# Shaping a nanobody against a haloarchaeal lyase

Our target is L-malyl-CoA/beta-methylmalyl-CoA lyase (citE1) from Haloarcula marismortui.

Here is its sequence: MTRLCRTFQTAPAAIPNDNSAKFLVSGLTSKGFQAPDWLVPDIEDGTAPSMKDEAVDNIIEHIPDHADDFAGDILPRVEWAYDDANARERGIEQVTRLAEAVGEELDGFVFPKVGRLDDVRDAAGVIADAERDAGLPEGTLEMAIILETAPGRSDLREICQYATDSRLSGLVFGPVDYTAELGGRTLDGERPRWDGLLEALSNETSAADIVAIGGPFDQLFHERAGVTYYNAEGYADQVAYEATIGIDGSWSLHPKQTEQANRIHMPTVEEMERDLHKIESFNEAKREGTGAVVVDGQMVDEATYKNFANTVKTVRAIDETHPAQTEAYYDDDLLARARDVELIFG

And here is the starting nanobody, numbered sequentially along its chain: QVQLQESGGGLVQPGGSLRLSCAASGFTFSSYAMSWVRQAPGEGREWVSSISSSGGSTYYADSVKGRFTIARDNVKNTLYLLMDSLKSDDTAVYYCARGFKWYYSGTLRYGMDVWGQGTQVTVSS

This is the structural model for those sequences.
Amino acid sequence: MTRLCRTFQTAPAAIPNDNSAKFLVSGLTSKGFQAPDWLVPDIEDGTAPSMKDEAVDNIIEHIPDHADDFAGDILPRVEWAYDDANARERGIEQVTRLAEAVGEELDGFVFPKVGRLDDVRDAAGVIADAERDAGLPEGTLEMAIILETAPGRSDLREICQYATDSRLSGLVFGPVDYTAELGGRTLDGERPRWDGLLEALSNETSAADIVAIGGPFDQLFHERAGVTYYNAEGYADQVAYEATIGIDGSWSLHPKQTEQANRIHMPTVEEMERDLHKIESFNEAKREGTGAVVVDGQMVDEATYKNFANTVKTVRAIDETHPAQTEAYYDDDLLARARDVELIFG
Amino acid sequence: QVQLQESGGGLVQPGGSLRLSCAASGFTFSSYAMSWVRQAPGEGREWVSSISSSGGSTYYADSVKGRFTIARDNVKNTLYLLMDSLKSDDTAVYYCARGFKWYYSGTLRYGMDVWGQGTQVTVSS
Repeated sequence: MTRLCRTFQTAPAAIPNDNSAKFLVSGLTSKGFQAPDWLVPDIEDGTAPSMKDEAVDNIIEHIPDHADDFAGDILPRVEWAYDDANARERGIEQVTRLAEAVGEELDGFVFPKVGRLDDVRDAAGVIADAERDAGLPEGTLEMAIILETAPGRSDLREICQYATDSRLSGLVFGPVDYTAELGGRTLDGERPRWDGLLEALSNETSAADIVAIGGPFDQLFHERAGVTYYNAEGYADQVAYEATIGIDGSWSLHPKQTEQANRIHMPTVEEMERDLHKIESFNEAKREGTGAVVVDGQMVDEATYKNFANTVKTVRAIDETHPAQTEAYYDDDLLARARDVELIFG
Repeated sequence: QVQLQESGGGLVQPGGSLRLSCAASGFTFSSYAMSWVRQAPGEGREWVSSISSSGGSTYYADSVKGRFTIARDNVKNTLYLLMDSLKSDDTAVYYCARGFKWYYSGTLRYGMDVWGQGTQVTVSS
């Protein structure tokens, strides 16, 4: 796992409020488990059409004040669509303005509604042009895309293969736009599961060593008897499924969702203790000249060792970016073992 | 830690009055809208009243309008519900709840993300 993204948190970059940057600044100043790995200031669907210019202005104004203190990555979502020249024109302007004004503080951009591979290459070209015009080194700014069109789905493998030699570092699933483009329907409030697509996404991104991120869960609250509740269980179920099939991260629409997804994507204390014990036992046996050992009734050899090493690598990646989270989640002794153990294979 | 703690409930006769309080800690109280919600025995929760973060706007359910007054003290971090002309139908556990606003697809959405333990109000004839 080479790129940390347990959470992809979109936040509207402008809202109709005296403090129009309220949610942007809240994301930039997030703390503890509400701090996302990727903060996505949202110019696109999260910001009203009349406020797109103000959204860009807010990002330019507020990023320099907060970027040094924000531990995660900052990737604005700009306007784009494979079949809408006006959206693409606005997106080009947004990338150009943002790269020039705050490109040194940003980590990249998110492009929605991408089409086939050629459209993905066009989006990457927009970033490359903006880097050059802003005087930034080539490759400074990453790209993530939202897989939410039929042409994009059709080229999924080719798009992921393109990532091997490009700025493309992540694919995000957009189920609402995808369902609409296919002519699908949400009947009785029940969303399509899209399990086959998510499994394909996990497979193709893993083959290309880039991140896969699940789609949003927009039922943040539900109503019972006239009272609105935060929908913790619904989101937790979706995030757990995504983690089970190898999706690297989850889309968050709210700091409470970010907290849940960050925690769910962490190895549990039990998983870490189990895997550390097997690693430590194998390392001791290796020093004594044995290539495989039985630990707690399980054979541990080079092949199975790598599975246990992935747990430690995940914790180390989180710990490097967000030590306050790992220190709050794991006991001091357990965390010290994860930090210190030698990973012979993996 | 974010906490809300209600107090001031009790037994009262019809036509009587009570004042409920909700002490808030662990967050910037003045940045959040606040609400009172009640739950009668064997029923779901019912929204009662809400107040904006500054206290400038107040909202009431039709069933309590004119009888209940919501107020807040942003210096003391306390939410209040003044209940007058109480009726047997007002018997419930009363909860204090922190409001939360969020925008999605250009639409302002509302919800409640932190709840207190509740305080019992019993109006007995």

Every structure we discuss is a model, and every effect on binding is a computed estimate that no experiment has tested.

## The binder's CDR3 loop

Trial 1 evaluates K101T/W102Y/Y103I/M112L/D113W, all in CDR3, the nanobody's third binding loop. This binder is predicted to bind as poorly as the starting design. The mutations remove a positive and a negative charge and redistribute the aromatic rings, but neither design settles convincingly on the target, so we have no contacts to interpret. The start remains our template, meaning the best design so far, on which the next trial is built.

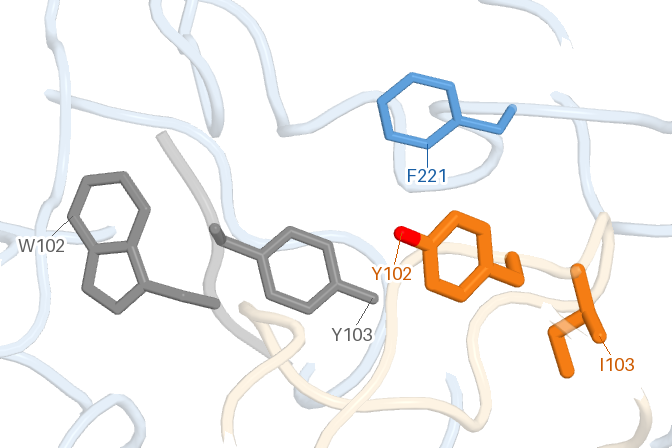
Binder mutations W102Y/Y103I appear near target F221, with the old binder laid onto the new pose, old side chains in gray, new ones in orange and target residues in blue. Each close-up shows one of several predicted models, with close polar atoms joined by dashes; some don't hold up in repeat predictions, and the text doesn't count them.

In trial 2, should S53G/W102T/T107M be made, recognition of the target is expected to stay just as poor. CDR2 gains a flexible glycine, while CDR3 trades a large ring for threonine and picks up a methionine. There is still no reliable binding position, and we keep the template.

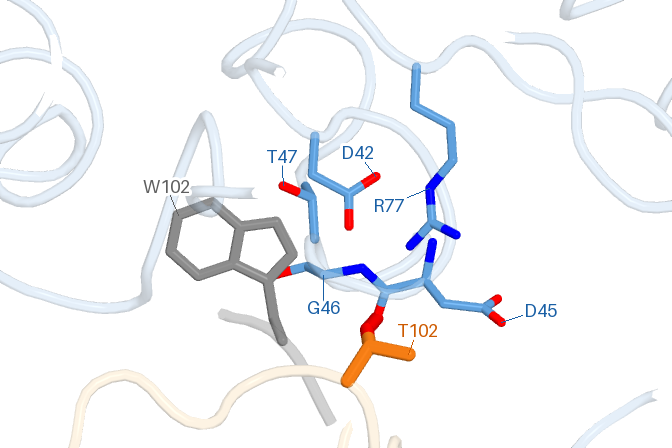
Binder mutation W102T is shown with target D45, G46 and R77, the old binder superimposed on the new pose.

Trial 3 brings W102L/G106Y/M112I/D113Q, a variant predicted to keep the template's poor affinity. Within CDR3, a ring disappears at 102, another appears at 106, and the charge at 113 is neutralized. Where the binder sits remains uncertain, so we cannot judge these side chains individually, and none is carried forward.

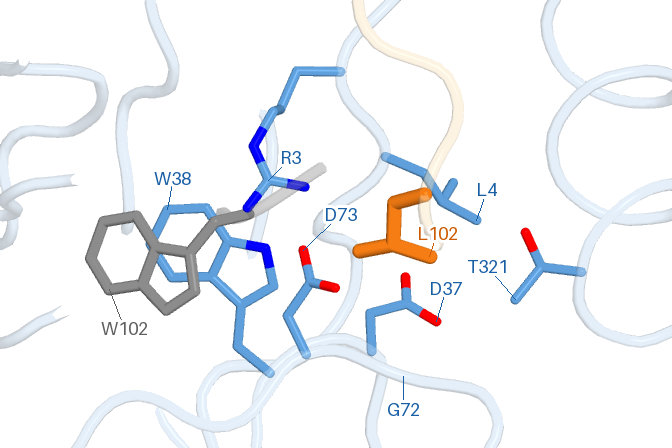
Binder mutation W102L is shown with target L4, D37 and W38, the old binder overlaid on the new pose.

In trial 4, the A33E/K101T/W102I/S105K/R109Y form is predicted to grip the target far more tightly, and it becomes the template. Now we have an interface to read. The backbone of binder T101 hydrogen-bonds to target H254. Binder I102 rests against target L220, F221 and H254, and binder Y109 also leans on that L220 and F221 pair. Binder K105 forms a salt bridge with target D45, while E33, in CDR1, has no consistent partner.

Chemically this is plausible: nonpolar side chains cover an oily patch, and a lysine meets an acid. But the five mutations arrive together, so we cannot give any one of them the credit.

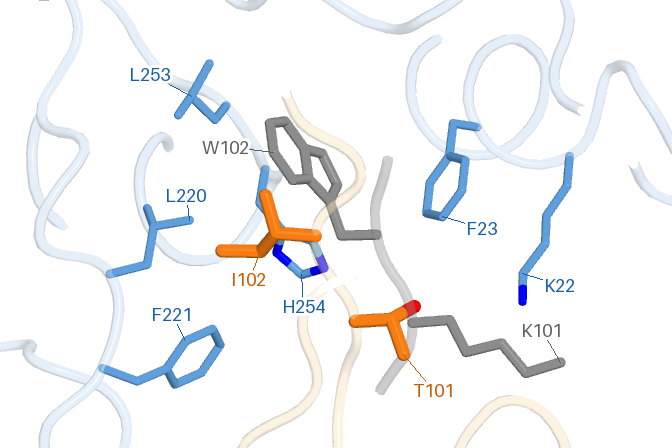
Binder mutations W102I/K101T are shown among target F23, L220, F221 and H254.

## Binder position 109 and the neighboring loops

Trial 5 evaluates Y109R in CDR3. This binder is predicted to bind about as strongly as the template. The tyrosine touched target L220 and F221, whereas the arginine keeps only F221. Elsewhere, binder Y32 gains a hydrogen bond to target Q34, binder E33 pairs with target K22, and binder T101 meets target F23. Against that, the hydrogen bond to target H254 and the salt bridge to target D45 disappear. The gains may offset the losses, and the template keeps its tyrosine.

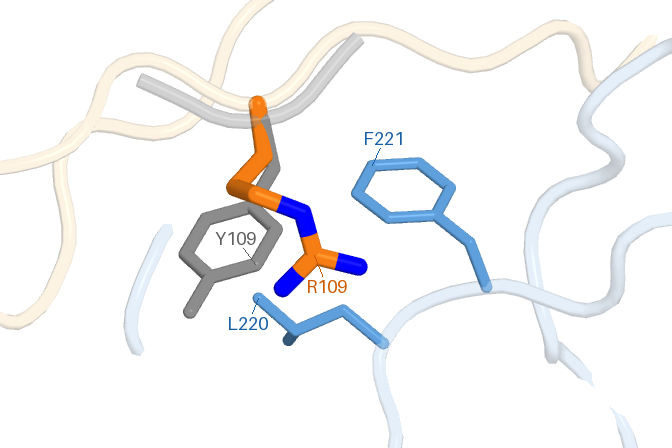
Binder mutation Y109R is shown beside target L220 and F221.

Should Y32W/S53D be made, as in trial 6, modeled recognition continues essentially unaltered. In CDR1, Y32 only grazed target Q34, and the larger tryptophan lies against target H254. In CDR2, S53 had no regular partner, and the aspartate just reaches target K22. Binder E33 also pairs with that lysine, and binder I102 and M112 pick up target L253 and V227, respectively. These added contacts bring no clear predicted benefit, so the template stands.

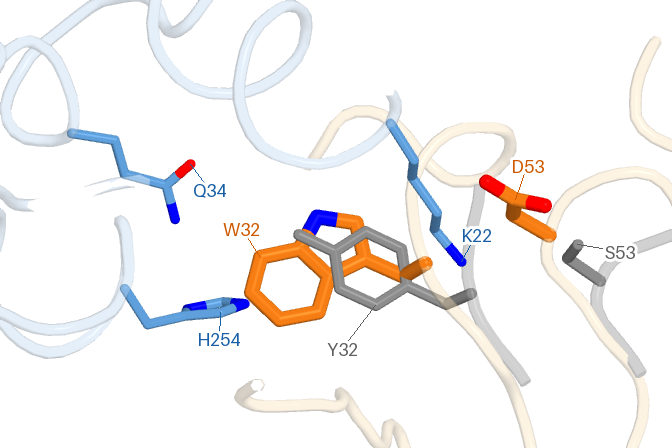
Binder mutations Y32W/S53D are shown with target K22, Q34 and H254.

The S53E/L108Y variant of trial 7 roughly keeps its predicted affinity. Glutamate, longer than aspartate, makes a salt bridge from CDR2 to target K22. In CDR3, L108 lay against target F23; the tyrosine instead meets target I15 and hydrogen-bonds to the backbone of target P16. Binder Y32 gains a hydrogen bond to target Q34, but binder T101 and K105 lose their polar links to target H254 and D45. It looks like another even exchange, and neither mutation is kept.

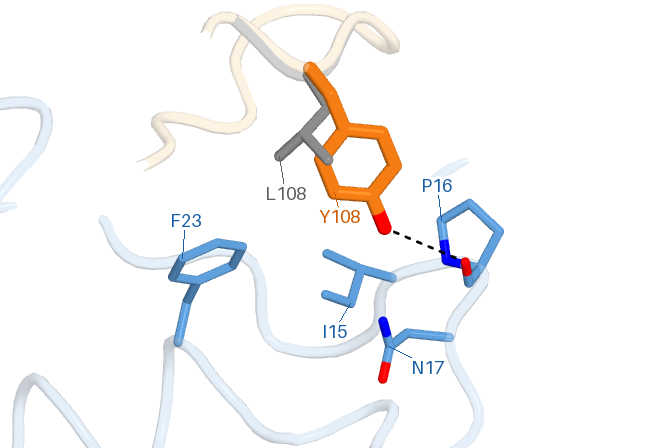
Binder mutation L108Y is shown near target I15, P16 and F23.

In trial 8, the Y109F/G111V form is computed to hold the target far more tightly, and it is our new template. Phenylalanine drops the tyrosine's hydroxyl and keeps the ring against target L220 and F221. Further along CDR3, G111 only brushed target F221 and T228, whereas valine nestles against target F221 and Y230.

The nanobody's framework joins in as well. Binder V37 meets target V227, and binder W47 touches target G226 and makes a backbone-to-backbone hydrogen bond with target A225. Meanwhile, binder F100 and I102 let go of target F221. A reasonable inference is that valine fills a nonpolar space that glycine left open, although we cannot separate its effect from that of Y109F.

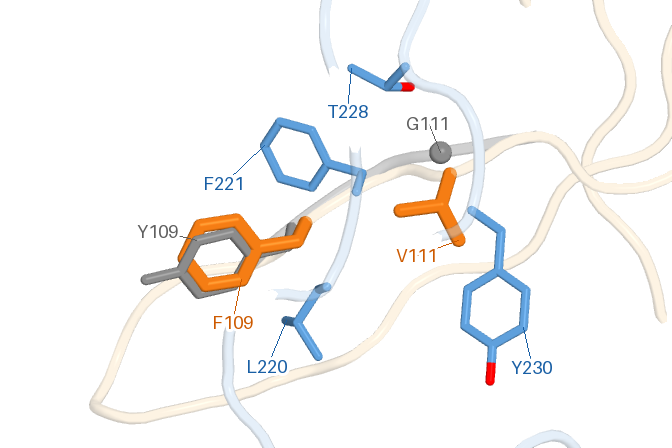
Binder mutations Y109F/G111V are shown with target L220, F221, T228 and Y230.

Trial 9 evaluates L108Y/F109R/V111G, all in CDR3. This binder is predicted to bind more weakly, so the template stays. Binder Y108 again trades target F23 for I15 and the P16 backbone. Binder R109 keeps target F221 but loses L220, and glycine at 111 gives up valine's snug fit against target F221 and Y230. The framework contacts of V37 and W47 vanish too.

Binder F100 regains target F221, and binder K105 pairs with target D218, but apparently that is not enough. Arginine at 109 was tolerated in the earlier template, so the missing valine is a natural suspect, though this trial does not isolate it.

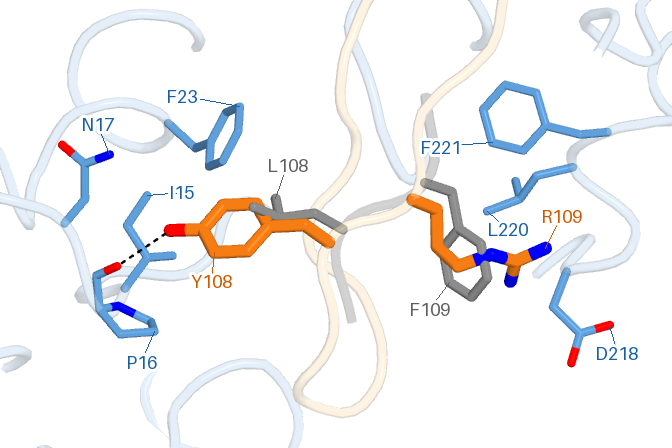
Binder mutations L108Y/F109R are shown with target I15, P16, F23, L220 and F221.

Should S53E/F109K be made, in trial 10, recognition is expected to deteriorate. The lysine stays against target F221 but loses the ring's contact with target L220, and binder V37 and W47 again disengage. There are gains: binder E53, where serine had no partner, joins E33 in salt bridges to target K22. Binder Y103 also meets target G46, and binder Y104 hydrogen-bonds to the backbone of target D218.

Valine 111 is still present this time. That suggests this template prefers a ring at 109, and that the new polar contacts do not repay the lost packing. We keep neither mutation.

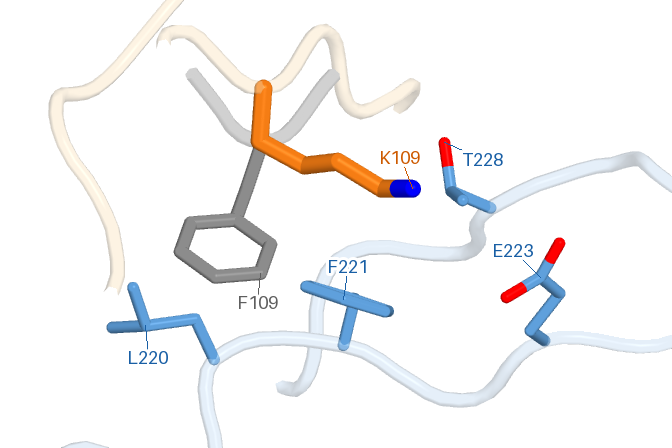
Binder mutation F109K is shown near target L220, F221, E223 and T228.

## Binder positions 32 and 102

In trial 11, the Y32W/I102V variant loses a great deal of predicted affinity and is set aside. In CDR1, the tyrosine's glancing contact with target Q34 gives way to tryptophan against target K256. In CDR3, valine touches target L220 and H254 just as isoleucine did. The framework contacts change, with binder R45 taking over target A225 and V227 as binder V37 and W47 disengage. Perhaps the bulkier ring shifts how the nanobody sits, but the contacts alone do not explain so large a loss.

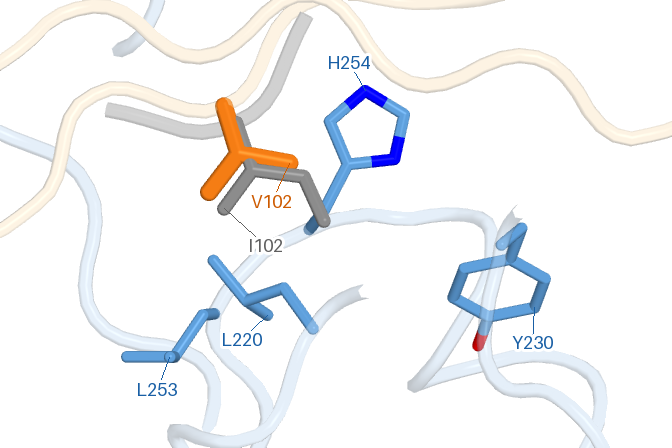
Binder mutation I102V is shown among target L220, Y230, L253 and H254.

Trial 12 takes I102V alone, and this form is predicted to grip about as tightly as the template, which stays unchanged. Valine is one carbon smaller but still branched and nonpolar, and it preserves the contacts with target L220 and H254. Binder E33 also pairs with target K22, and binder D113 touches target K256.

So the previous loss points to Y32W, alone or in combination with the valine. Remember that Y32W was tolerated alongside S53D in an earlier template, so its cost seems to depend on its surroundings.

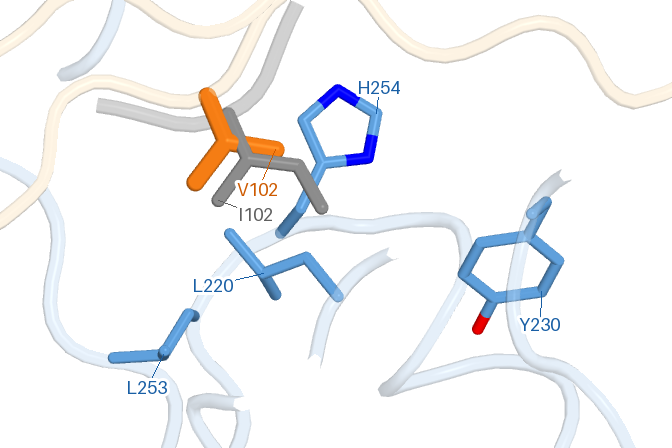
The single binder mutation I102V is shown with target L220, Y230, L253 and H254.

## The target surface around P12, I15 and F23

Trial 13 evaluates Y103V in CDR3. This binder is predicted to bind slightly more strongly, and it becomes the template. Tyrosine touched target P12, I15 and F23, while valine keeps P12 and F23. Its neighbors gain contacts: binder T101 with target F23, binder I102 with target Y230, and binder Y104 with target P216. In return, binder L108 leaves target F23, and binder W47 loses its hydrogen bond to target A225. The smaller side chain may let the loop settle a little better.

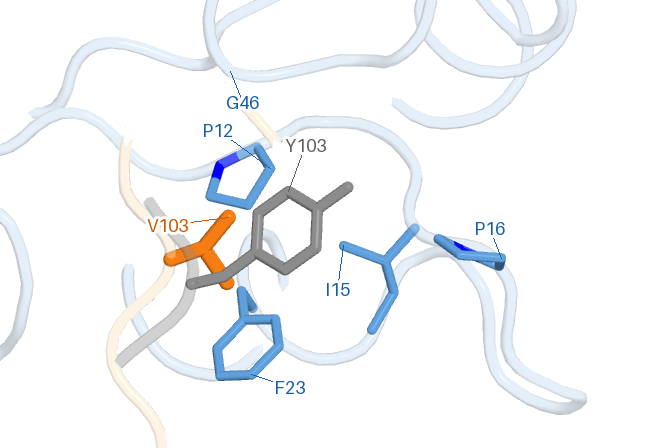
Binder mutation Y103V is shown beside target P12, I15 and F23.

Should L108Y be made, in trial 14, predicted recognition stays much the same. This CDR3 leucine now has no lasting contact, and tyrosine reaches target I15. That extra touch seems too peripheral to matter, so the template keeps its leucine.

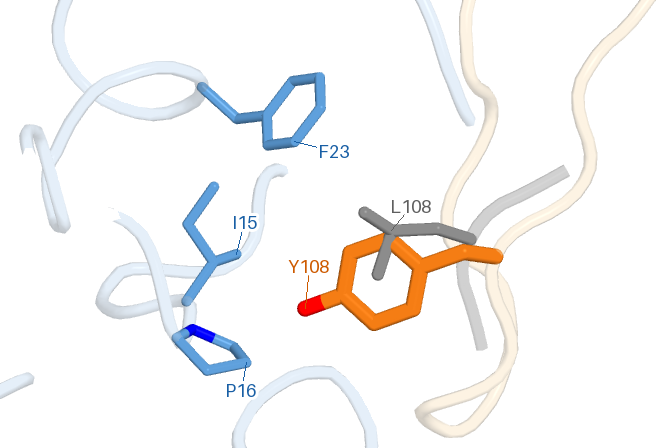
Binder mutation L108Y is shown with target I15, P16 and F23.

## The interface as a whole

The best design overall comes from trial 13. It carries A33E/K101T/W102I/Y103V/S105K/R109F/G111V, has a confidently modeled interface, and is predicted to bind far better than the start.

Here is its sequence: QVQLQESGGGLVQPGGSLRLSCAASGFTFSSYEMSWVRQAPGEGREWVSSISSSGGSTYYADSVKGRFTIARDNVKNTLYLLMDSLKSDDTAVYYCARGFTIVYKGTLFYVMDVWGQGTQVTVSS

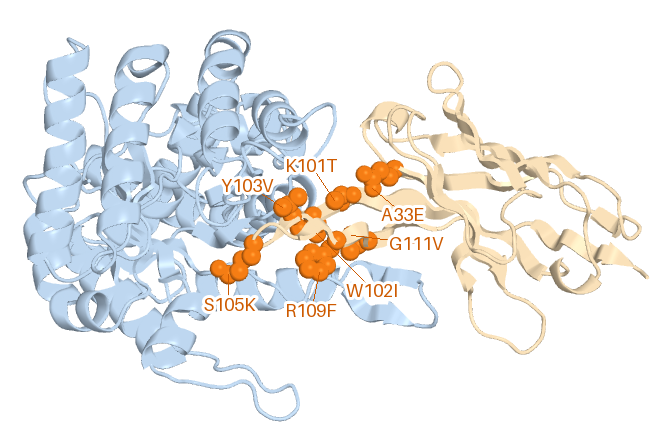
The whole final complex is shown with the target in pale blue, the binder in pale orange and the side chains that differ from the start as orange spheres.

So what does this target want? The predictions favor a largely nonpolar CDR3, with phenylalanine at 109 and valine at 111 covering target L220, F221 and Y230. They favor isoleucine or valine at binder position 102 and, slightly, valine over tyrosine at 103. Around these, the binder's aromatic F100 and Y104 add packing, M112 pairs its backbone with target T228 and Y230, and framework V37 and W115 cover target V227. Complementary charges complete the model, with binder K105 facing target D45 and D177, and binder D113 facing target K256.

Once that arrangement is in place, the predictions disfavor combinations that put a positive charge at binder position 109, glycine at 111 or tryptophan at 32. They show no net reward for an acid at 53 or a tyrosine at 108. Above all, they favor keeping the close nonpolar fit between CDR3 and the target's stretch from L220 to Y230.